Design review of a minibinder against a Hyphomicrobiales c-type cytochrome

The binder covers a surface of this c-type cytochrome where short helices meet loops bearing prolines, arginines and aromatic side chains. All structures and outcomes described here are computed predictions, and none has been measured in the laboratory.

Target sequence: MTIVFSDVKTILDRIIGDWEVEHGRAPQLSTHSDNFGWSNRAQLLNSTARGRRLIQPEFVGSADASEANLIRVLTNGLPFVPRMPAGGPFLSDEEILTIKTWIESGAPE

Starting binder sequence: SEEKRILVLELMEKYLDGMEEYLESITESDLEEFVNSVENLSDEEIDDHFRDLRDYYKYGPESYEFFKR

In silico complex, binder last:
């Protein structure tokens, strides 16, 4: 079955909710970036954080989708960037695989 | 760039001094990746990044946000 954007949005919305419960406050996702979020597919694909694309275009539809910044940061972090969401809770391997597969298949609507 | 690499090395010393185990874990490849990723950021933005990273490790994850700024 094809993984669609709403499947990805559900996963991301869920982990933000879990983070909020764990930490007792709403996370500040982006206060200085107009270009960060996952309200719709276009927003997620164009999202940046601190000047880095979350999903670099070269990995969309690519067998190398695991190298996208979003996947790396959800899995282990990046150099000088801790694994996200910061402090946990973290996505399961299955949830990360779902998002990776979505990117790999061309990030369909 | 060499300028950004020098800046990053200075900021590692400024903010992450005393975090020897963390700094030892950073490979040359990791450093190059990070320097390349911040090439288009201002010096102030890079400074802010290292300050936030220090705060995360010193004061806990509550001082660091999901995909912050």
């Amino acid at each position: 079955m094809t993984i669609v954007f709403s499947d990805v949005k559900t996963i991301l919305d869920r982990i933000i909710g879990d983070w909020e419960v764990e930490h007792g406050r709403a996370p500040q996702l982006s206060t200085h970036s107009d270009n960060f979020g996952w309200s719709n597919r276009a927003q997620l694909l164009n999202s940046t954080a601190r000047g880095r694309r979350l999903i670099q275009p070269e990995f969309v539809g690519s067998a190398d989708a695991s190298e996208a910044n979003l996947i790396r940061v959800l899995t282990n972090g990046l150099p000088f960037v801790p694994r996200m969401p910061a402090g946990g809770p973290f996505l399961s391997d299955e949830e990360i695989l779902t998002i990776k597969t979505w990117i790999e298949s061309g990030a369909p609507e | 760039s060499e300028e950004k690499r020098i800046l990053v090395l200075e900021l590692m010393e400024k903010y992450l001094d005393g975090m020897e185990e963390y700094l030892e874990s950073i490979t040359e490849s990791d450093l190059e990746e990070f320097v390349n990723s911040v090439e288009n950021l201002s010096d102030e933005e890079i400074d802010d990044h290292f300050r936030d990273l220090r705060d995360y490790y010193k004061y806990g994850p509550e001082s660091y946000e999901f995909f912050k700024r």

The 69-residue binder starts with its helices gathered around target P79 and F80, and its C-terminal tail lying near target L29, F36 and M84. Each design is compared with the parent sequence, meaning the best one so far.

1. E65D/R69I changes the tail, where binder E65 rests on target Q28 and binder R69 only grazes target T31, H32 and R50. For binding to the target, the pair is predicted to be beneficial, and it becomes the parent sequence. D65 adds contact with target P27 and a hydrogen bond to the Q28 backbone. I69 settles against target A49, L54, V73 and V81, and its backbone bonds to R52. Isoleucine plausibly suits this nonpolar patch better than arginine, though either replacement could supply the gain.

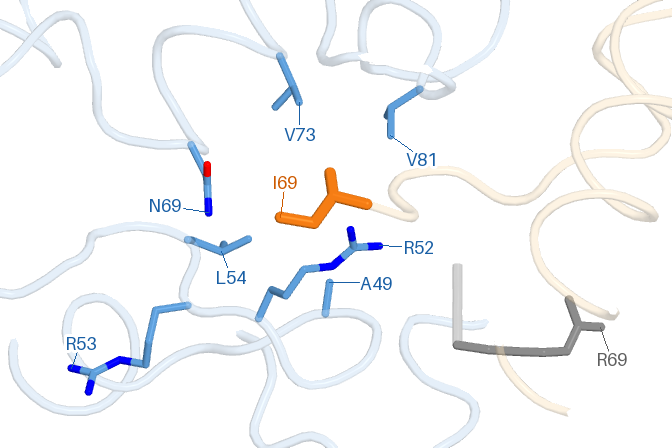
R69I beside target A49, R52, L54, V73 and V81, with the old binder overlaid on the new pose (old side chain gray, new orange, target blue). Dashes in these pictures mark polar contacts in a single prediction; the text goes by what most predictions agree on, which may be fewer bonds.

2. L41R/D48E/D55N alters binder loop residue L41 and fourth-helix residue D48, both skimming target R50, and nearby D55, which has no lasting contact. This binder is predicted to engage the target more tightly than the parent sequence, and all three replacements carry forward. R41 lies along target R50 and hydrogen-bonds to its backbone despite their like charges, and binder Y64 also gains a bond to R50. E48 and N55 remain peripheral, so R41 is the likeliest contributor, although it is not tested alone.

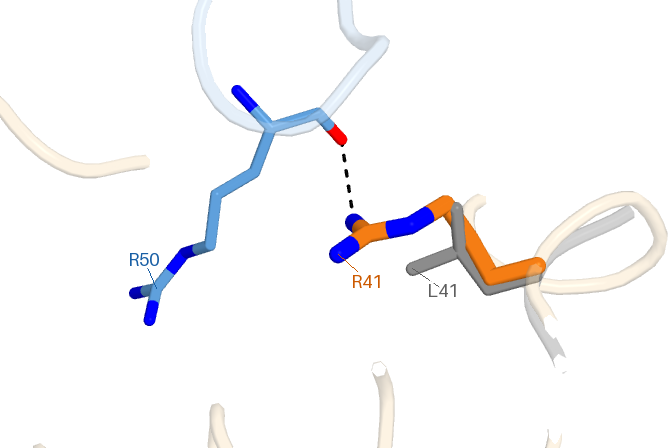
L41R beside target R50.

3. F66M replaces a tail ring that contacts target I16, W19, P27, L29, W38 and P85. According to the prediction, the binder is no better or worse at holding the target, and F66 stays. Methionine keeps target I16, W19, P27 and P85 but loses the others and a backbone bond to A86. Binder F67 picks up target W38, which may compensate.

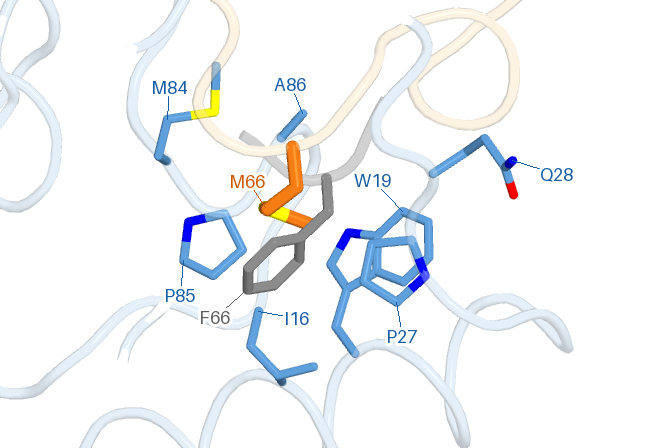
F66M among target I16, W19, P27 and P85.

4. L31R/F34W/R41L changes third-helix binder residues L31, which brushes target F80, and F34, which leans on it, and removes the arginine bonded to target R50. Binding is expected to decrease sharply relative to the parent sequence. R31 finds no steady partner, W34 adds packing and a hydrogen bond at target P79, and L41 cannot bond to R50 as arginine did. Crowding by tryptophan or the lost bond could be responsible.

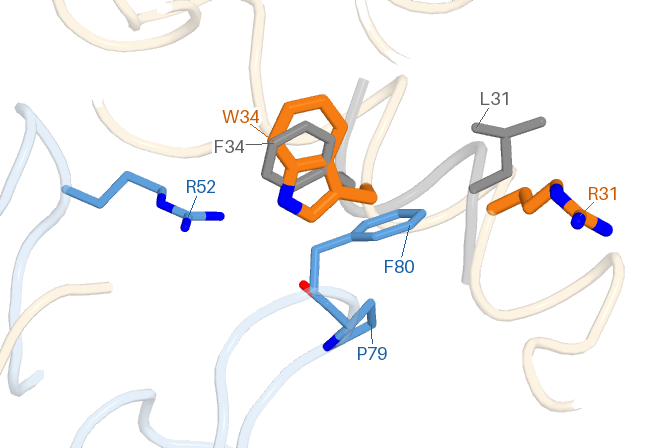
F34W and L31R near target R52, P79 and F80.

5. R41E/H49L/K58Y replaces binder R41, on target R50, fourth-helix H49, which hydrogen-bonds to target R50 and the F80 backbone, and K58, which has no stable contact. The combination probably impairs binding severely. E41 hardly reaches R50 despite its complementary charge, L49 keeps only packing, and Y58 stays unengaged. Binder Y64 also releases R50, suggesting that the polar network around this arginine matters.

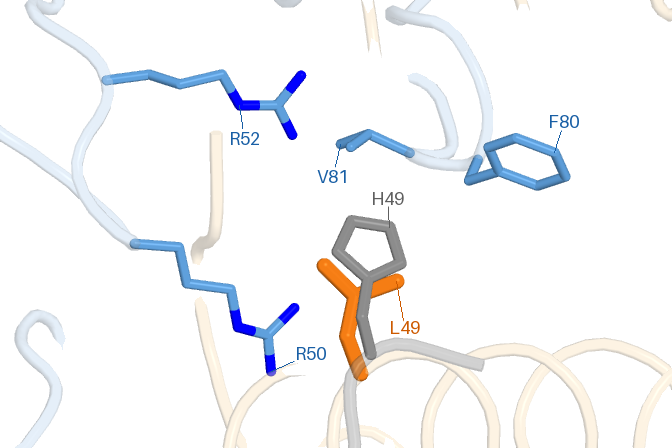
H49L near target R50, R52, F80 and V81.

6. H49F/L53I changes the same hydrogen-bonding histidine and binder L53, which sits on target F80 a helical turn away. If these replacements were made, binding would probably be compromised. F49 contacts target R50, R52 and V81, while I53 extends to V81 and P82. As with leucine at 49, the histidine's hydrogen bonds vanish, and the extra packing apparently cannot replace them.

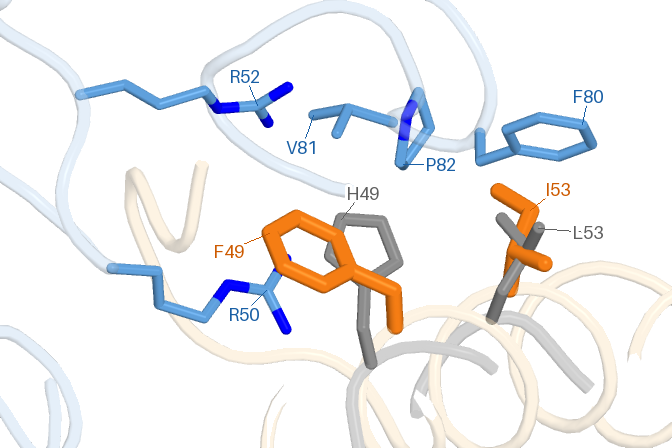
H49F and L53I beside target R50, R52, F80, V81 and P82.

7. S37T adds a methyl group to a third-helix serine that touches and hydrogen-bonds to target R52. The computed effect on binding is inconsequential, so S37 remains. Threonine keeps the contact without the bond, which suggests that this bond contributes little.

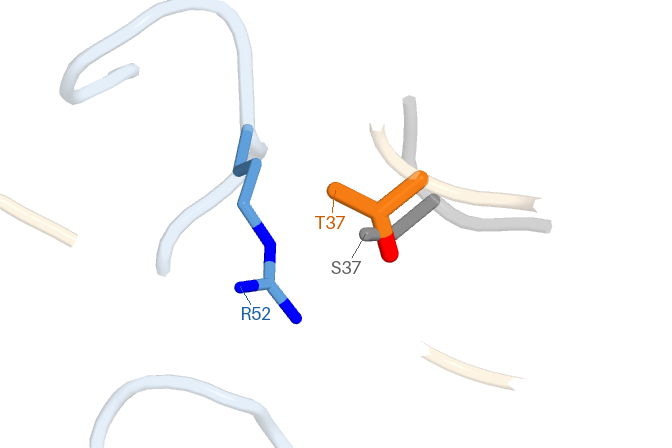
S37T beside target R52.

8. L16K puts a charge in the loop after the binder's first helix, where leucine contacts target F80. The resulting binder is predicted to engage the target more tightly and becomes the parent sequence. K16 makes no persistent contact, but binder L23 now meets target F80, and binder D65 gains contact with target H32 and a hydrogen bond to T31. The benefit may come from a small shift in pose, as the lysine's own contacts do not explain it.

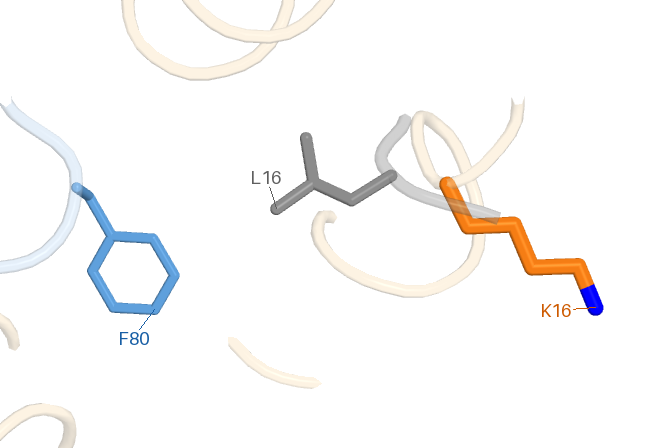
L16K near target F80.

9. D65K reverses the charge of a tail residue that touches target P27, Q28 and H32 and hydrogen-bonds to T31 and the Q28 backbone. According to the prediction, this makes the binder worse at holding the target. Lysine merely grazes Q28. A short hydrogen-bond acceptor seems to fit here in a way that a long, positive donor cannot.

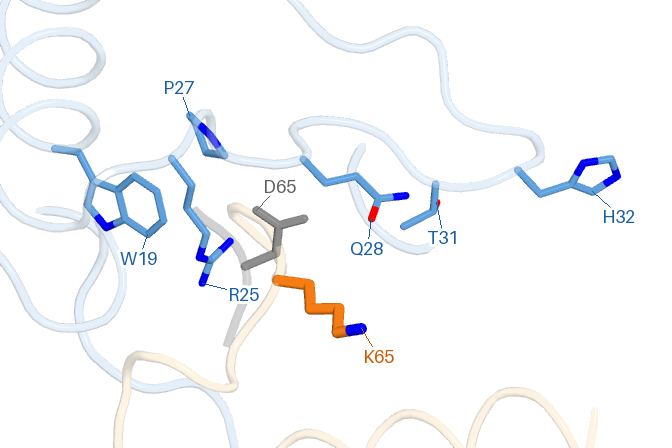
D65K near target P27, Q28, T31 and H32.

10. Y64W enlarges a tail residue that lies on target P82, M84 and A86, bonding to R50 through its side chain and to R25 through its backbone. Binding is expected to decrease relative to the parent sequence. Tryptophan keeps the packing and adds target V81, but those hydrogen bonds disappear, as does the one from binder D65 to target T31. Tyrosine probably suits the site because it combines a ring with a hydroxyl.

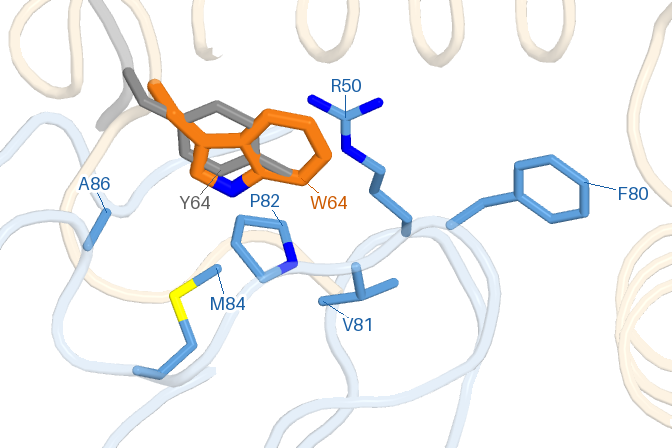
Y64W among target R50, V81, P82, M84 and A86.

11. L23F/R41L changes second-helix binder L23, on target F80, and binder R41, which in this parent sequence rests on target R50 without a hydrogen bond. The pair probably impairs binding. Both new residues keep those partners, while binder D65 and F66 lose bonds to target T31 and A86. The local contacts offer little explanation, particularly since leucine removes a positive charge near target R50 and R52.

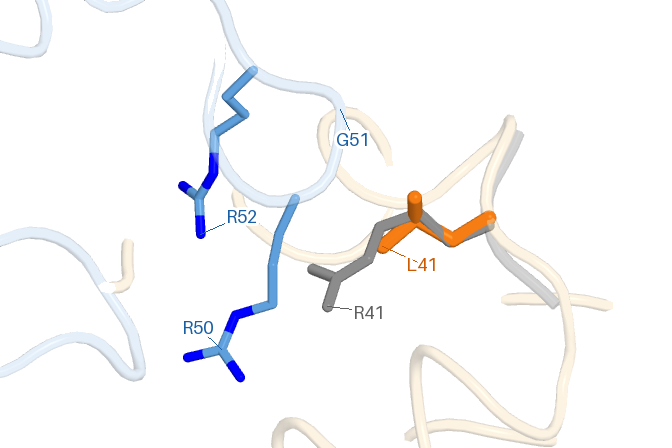
R41L beside target R50, G51 and R52.

12. F34W/R41F/F66Y replaces binder F34 on target F80, binder R41 on target R50, and binder F66 in the pocket lined by target I16, W19, F36, W38 and P85. With these replacements, binding would probably be badly compromised. W34 and F41 stay in contact, but Y66 leaves the pocket for target Q28, and binder D52 loses its salt bridge to target R50. A hydroxyl may be unwelcome in a pocket that accepts phenylalanine and methionine, though the other replacements could share the cost.

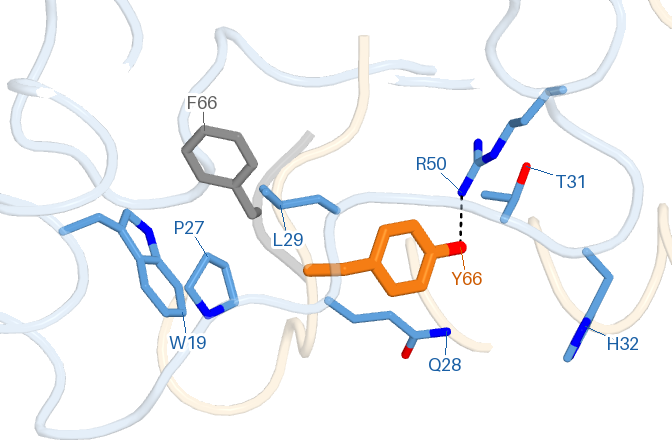
F66Y near target W19, P27, Q28 and L29.

13. P61A/D65K changes the tail proline on target G87 and the aspartate bonded to target Q28 and T31. For binding, the pair is predicted to be harmful. A61 still touches G87, while K65 again all but leaves the surface. Design 9 suggests that lysine is enough to account for this, leaving the effect of alanine unresolved.

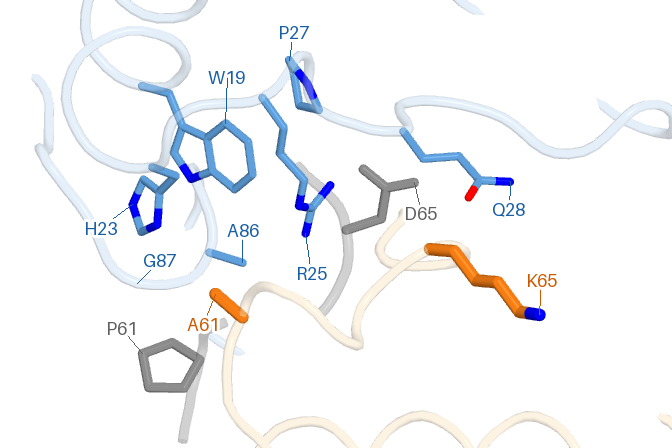
D65K and P61A near target P27, Q28, A86 and G87.

14. D52N neutralizes the fourth-helix aspartate that forms a salt bridge with target R50. This binder is predicted to engage the target less tightly than the parent sequence. Asparagine scarcely contacts R50. Because the side chains are nearly the same size, the missing charge is the likely cause.

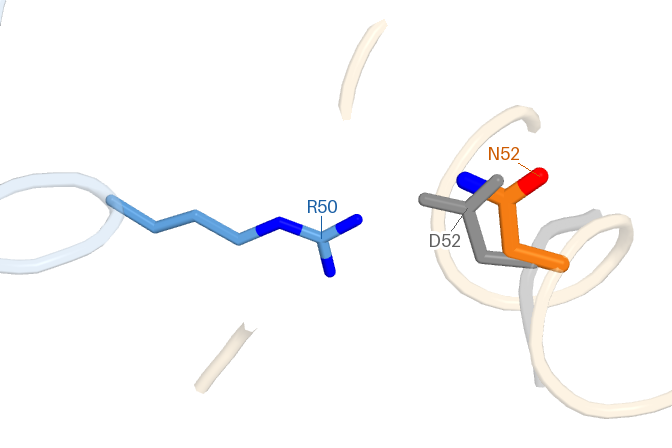
D52N beside target R50.

15. M12L/D65L changes first-helix binder M12, on target F80, and the aspartate bonded to target Q28 and T31. According to the prediction, the binder becomes worse at holding the target. L12 keeps its contact with F80, whereas L65 only rests on Q28. Lost hydrogen bonding at 65 fits the lysine results, although M12L may contribute.

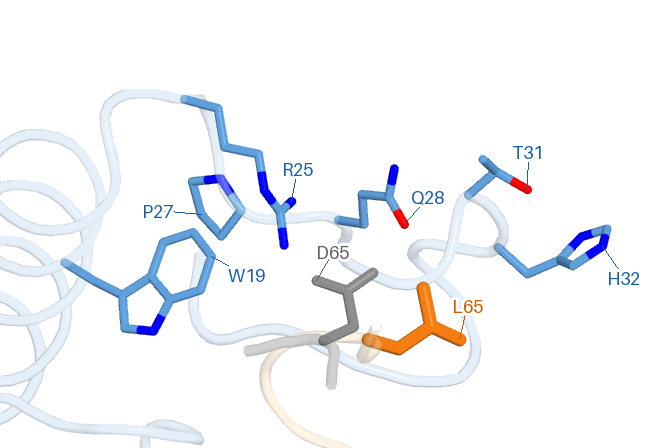
D65L near target P27, Q28, T31 and H32.

16. E33L/Y56Q replaces third-helix binder E33, which pairs with target R72 and touches P79, and fourth-helix Y56, on target P82. Binding is expected to fall far below that of the parent sequence. Both prolines stay in contact, but the salt bridge goes, and binder Y64 loses its bonds to target R25 and R50. Removing the charge, the ring or both may unsettle the interface.

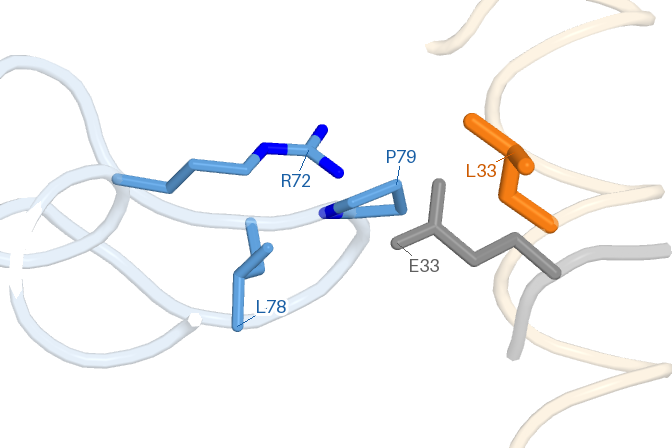
E33L beside target R72, L78 and P79.

17. E33Y/R41K changes the glutamate paired with target R72 and the arginine resting on target R50. The pair probably impairs binding. Y33 contacts target L78 and P79 and hydrogen-bonds to N69, while K41 bonds to the R50 backbone. These gains apparently do not offset the lost salt bridge, a loss shared with design 16, though neither design isolates it.

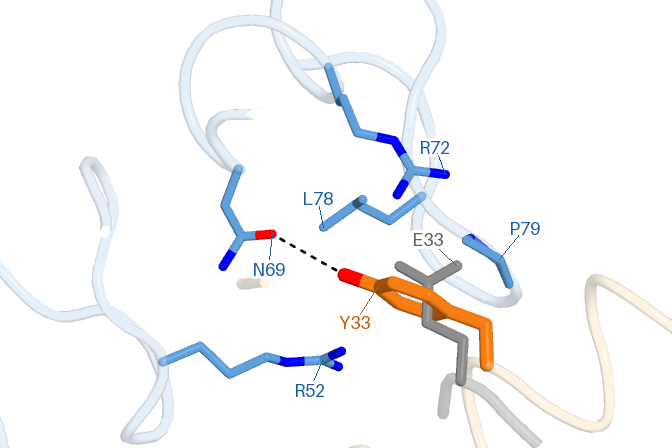
E33Y among target N69, R72, L78 and P79.

The best design overall is design 8, which carries L16K/L41R/D48E/D55N/E65D/R69I. It has a confidently modelled interface and is predicted to bind far better than the starting binder.

Final binder sequence: SEEKRILVLELMEKYKDGMEEYLESITESDLEEFVNSVENRSDEEIDEHFRDLRNYYKYGPESYDFFKI

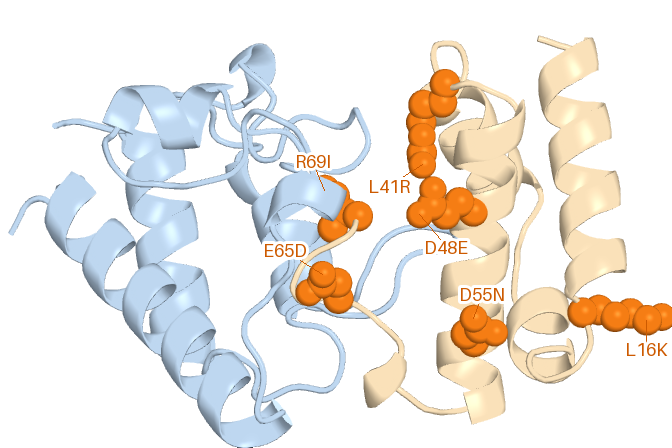
The final complex, with the target pale blue, the binder pale orange and side chains that differ from the start as orange spheres.

The predictions favor a binder that surrounds target F80 with nonpolar side chains, here M12, Y22, L23, I26, F34, F50 and L53, and fills the adjoining hydrophobic sites with its tail. Binder position 66 takes phenylalanine or methionine near target I16 and W19, while binder F67 and I69 cover the patch around target L54, V73 and M84.

They also favor specific polar partners. Target R50 is best met by binder D52, H49 and Y64, and target Q28 and T31 by a short acid at binder 65. Single replacements support D52, Y64 and D65 directly, whereas the case for H49, for E33 opposite target R72, and for R41 rests on combined changes. Lysine is preferred to leucine at binder 16, and serine or threonine serves at 37.

The main thing to avoid, on these predictions, is trading those salt bridges and hydrogen bonds for extra packing. Lysine at binder 65 and tryptophan at 64 are disfavored, and tryptophan at 34 and tyrosine at 66 warrant caution, since they appear only in combinations with much weaker predicted binding.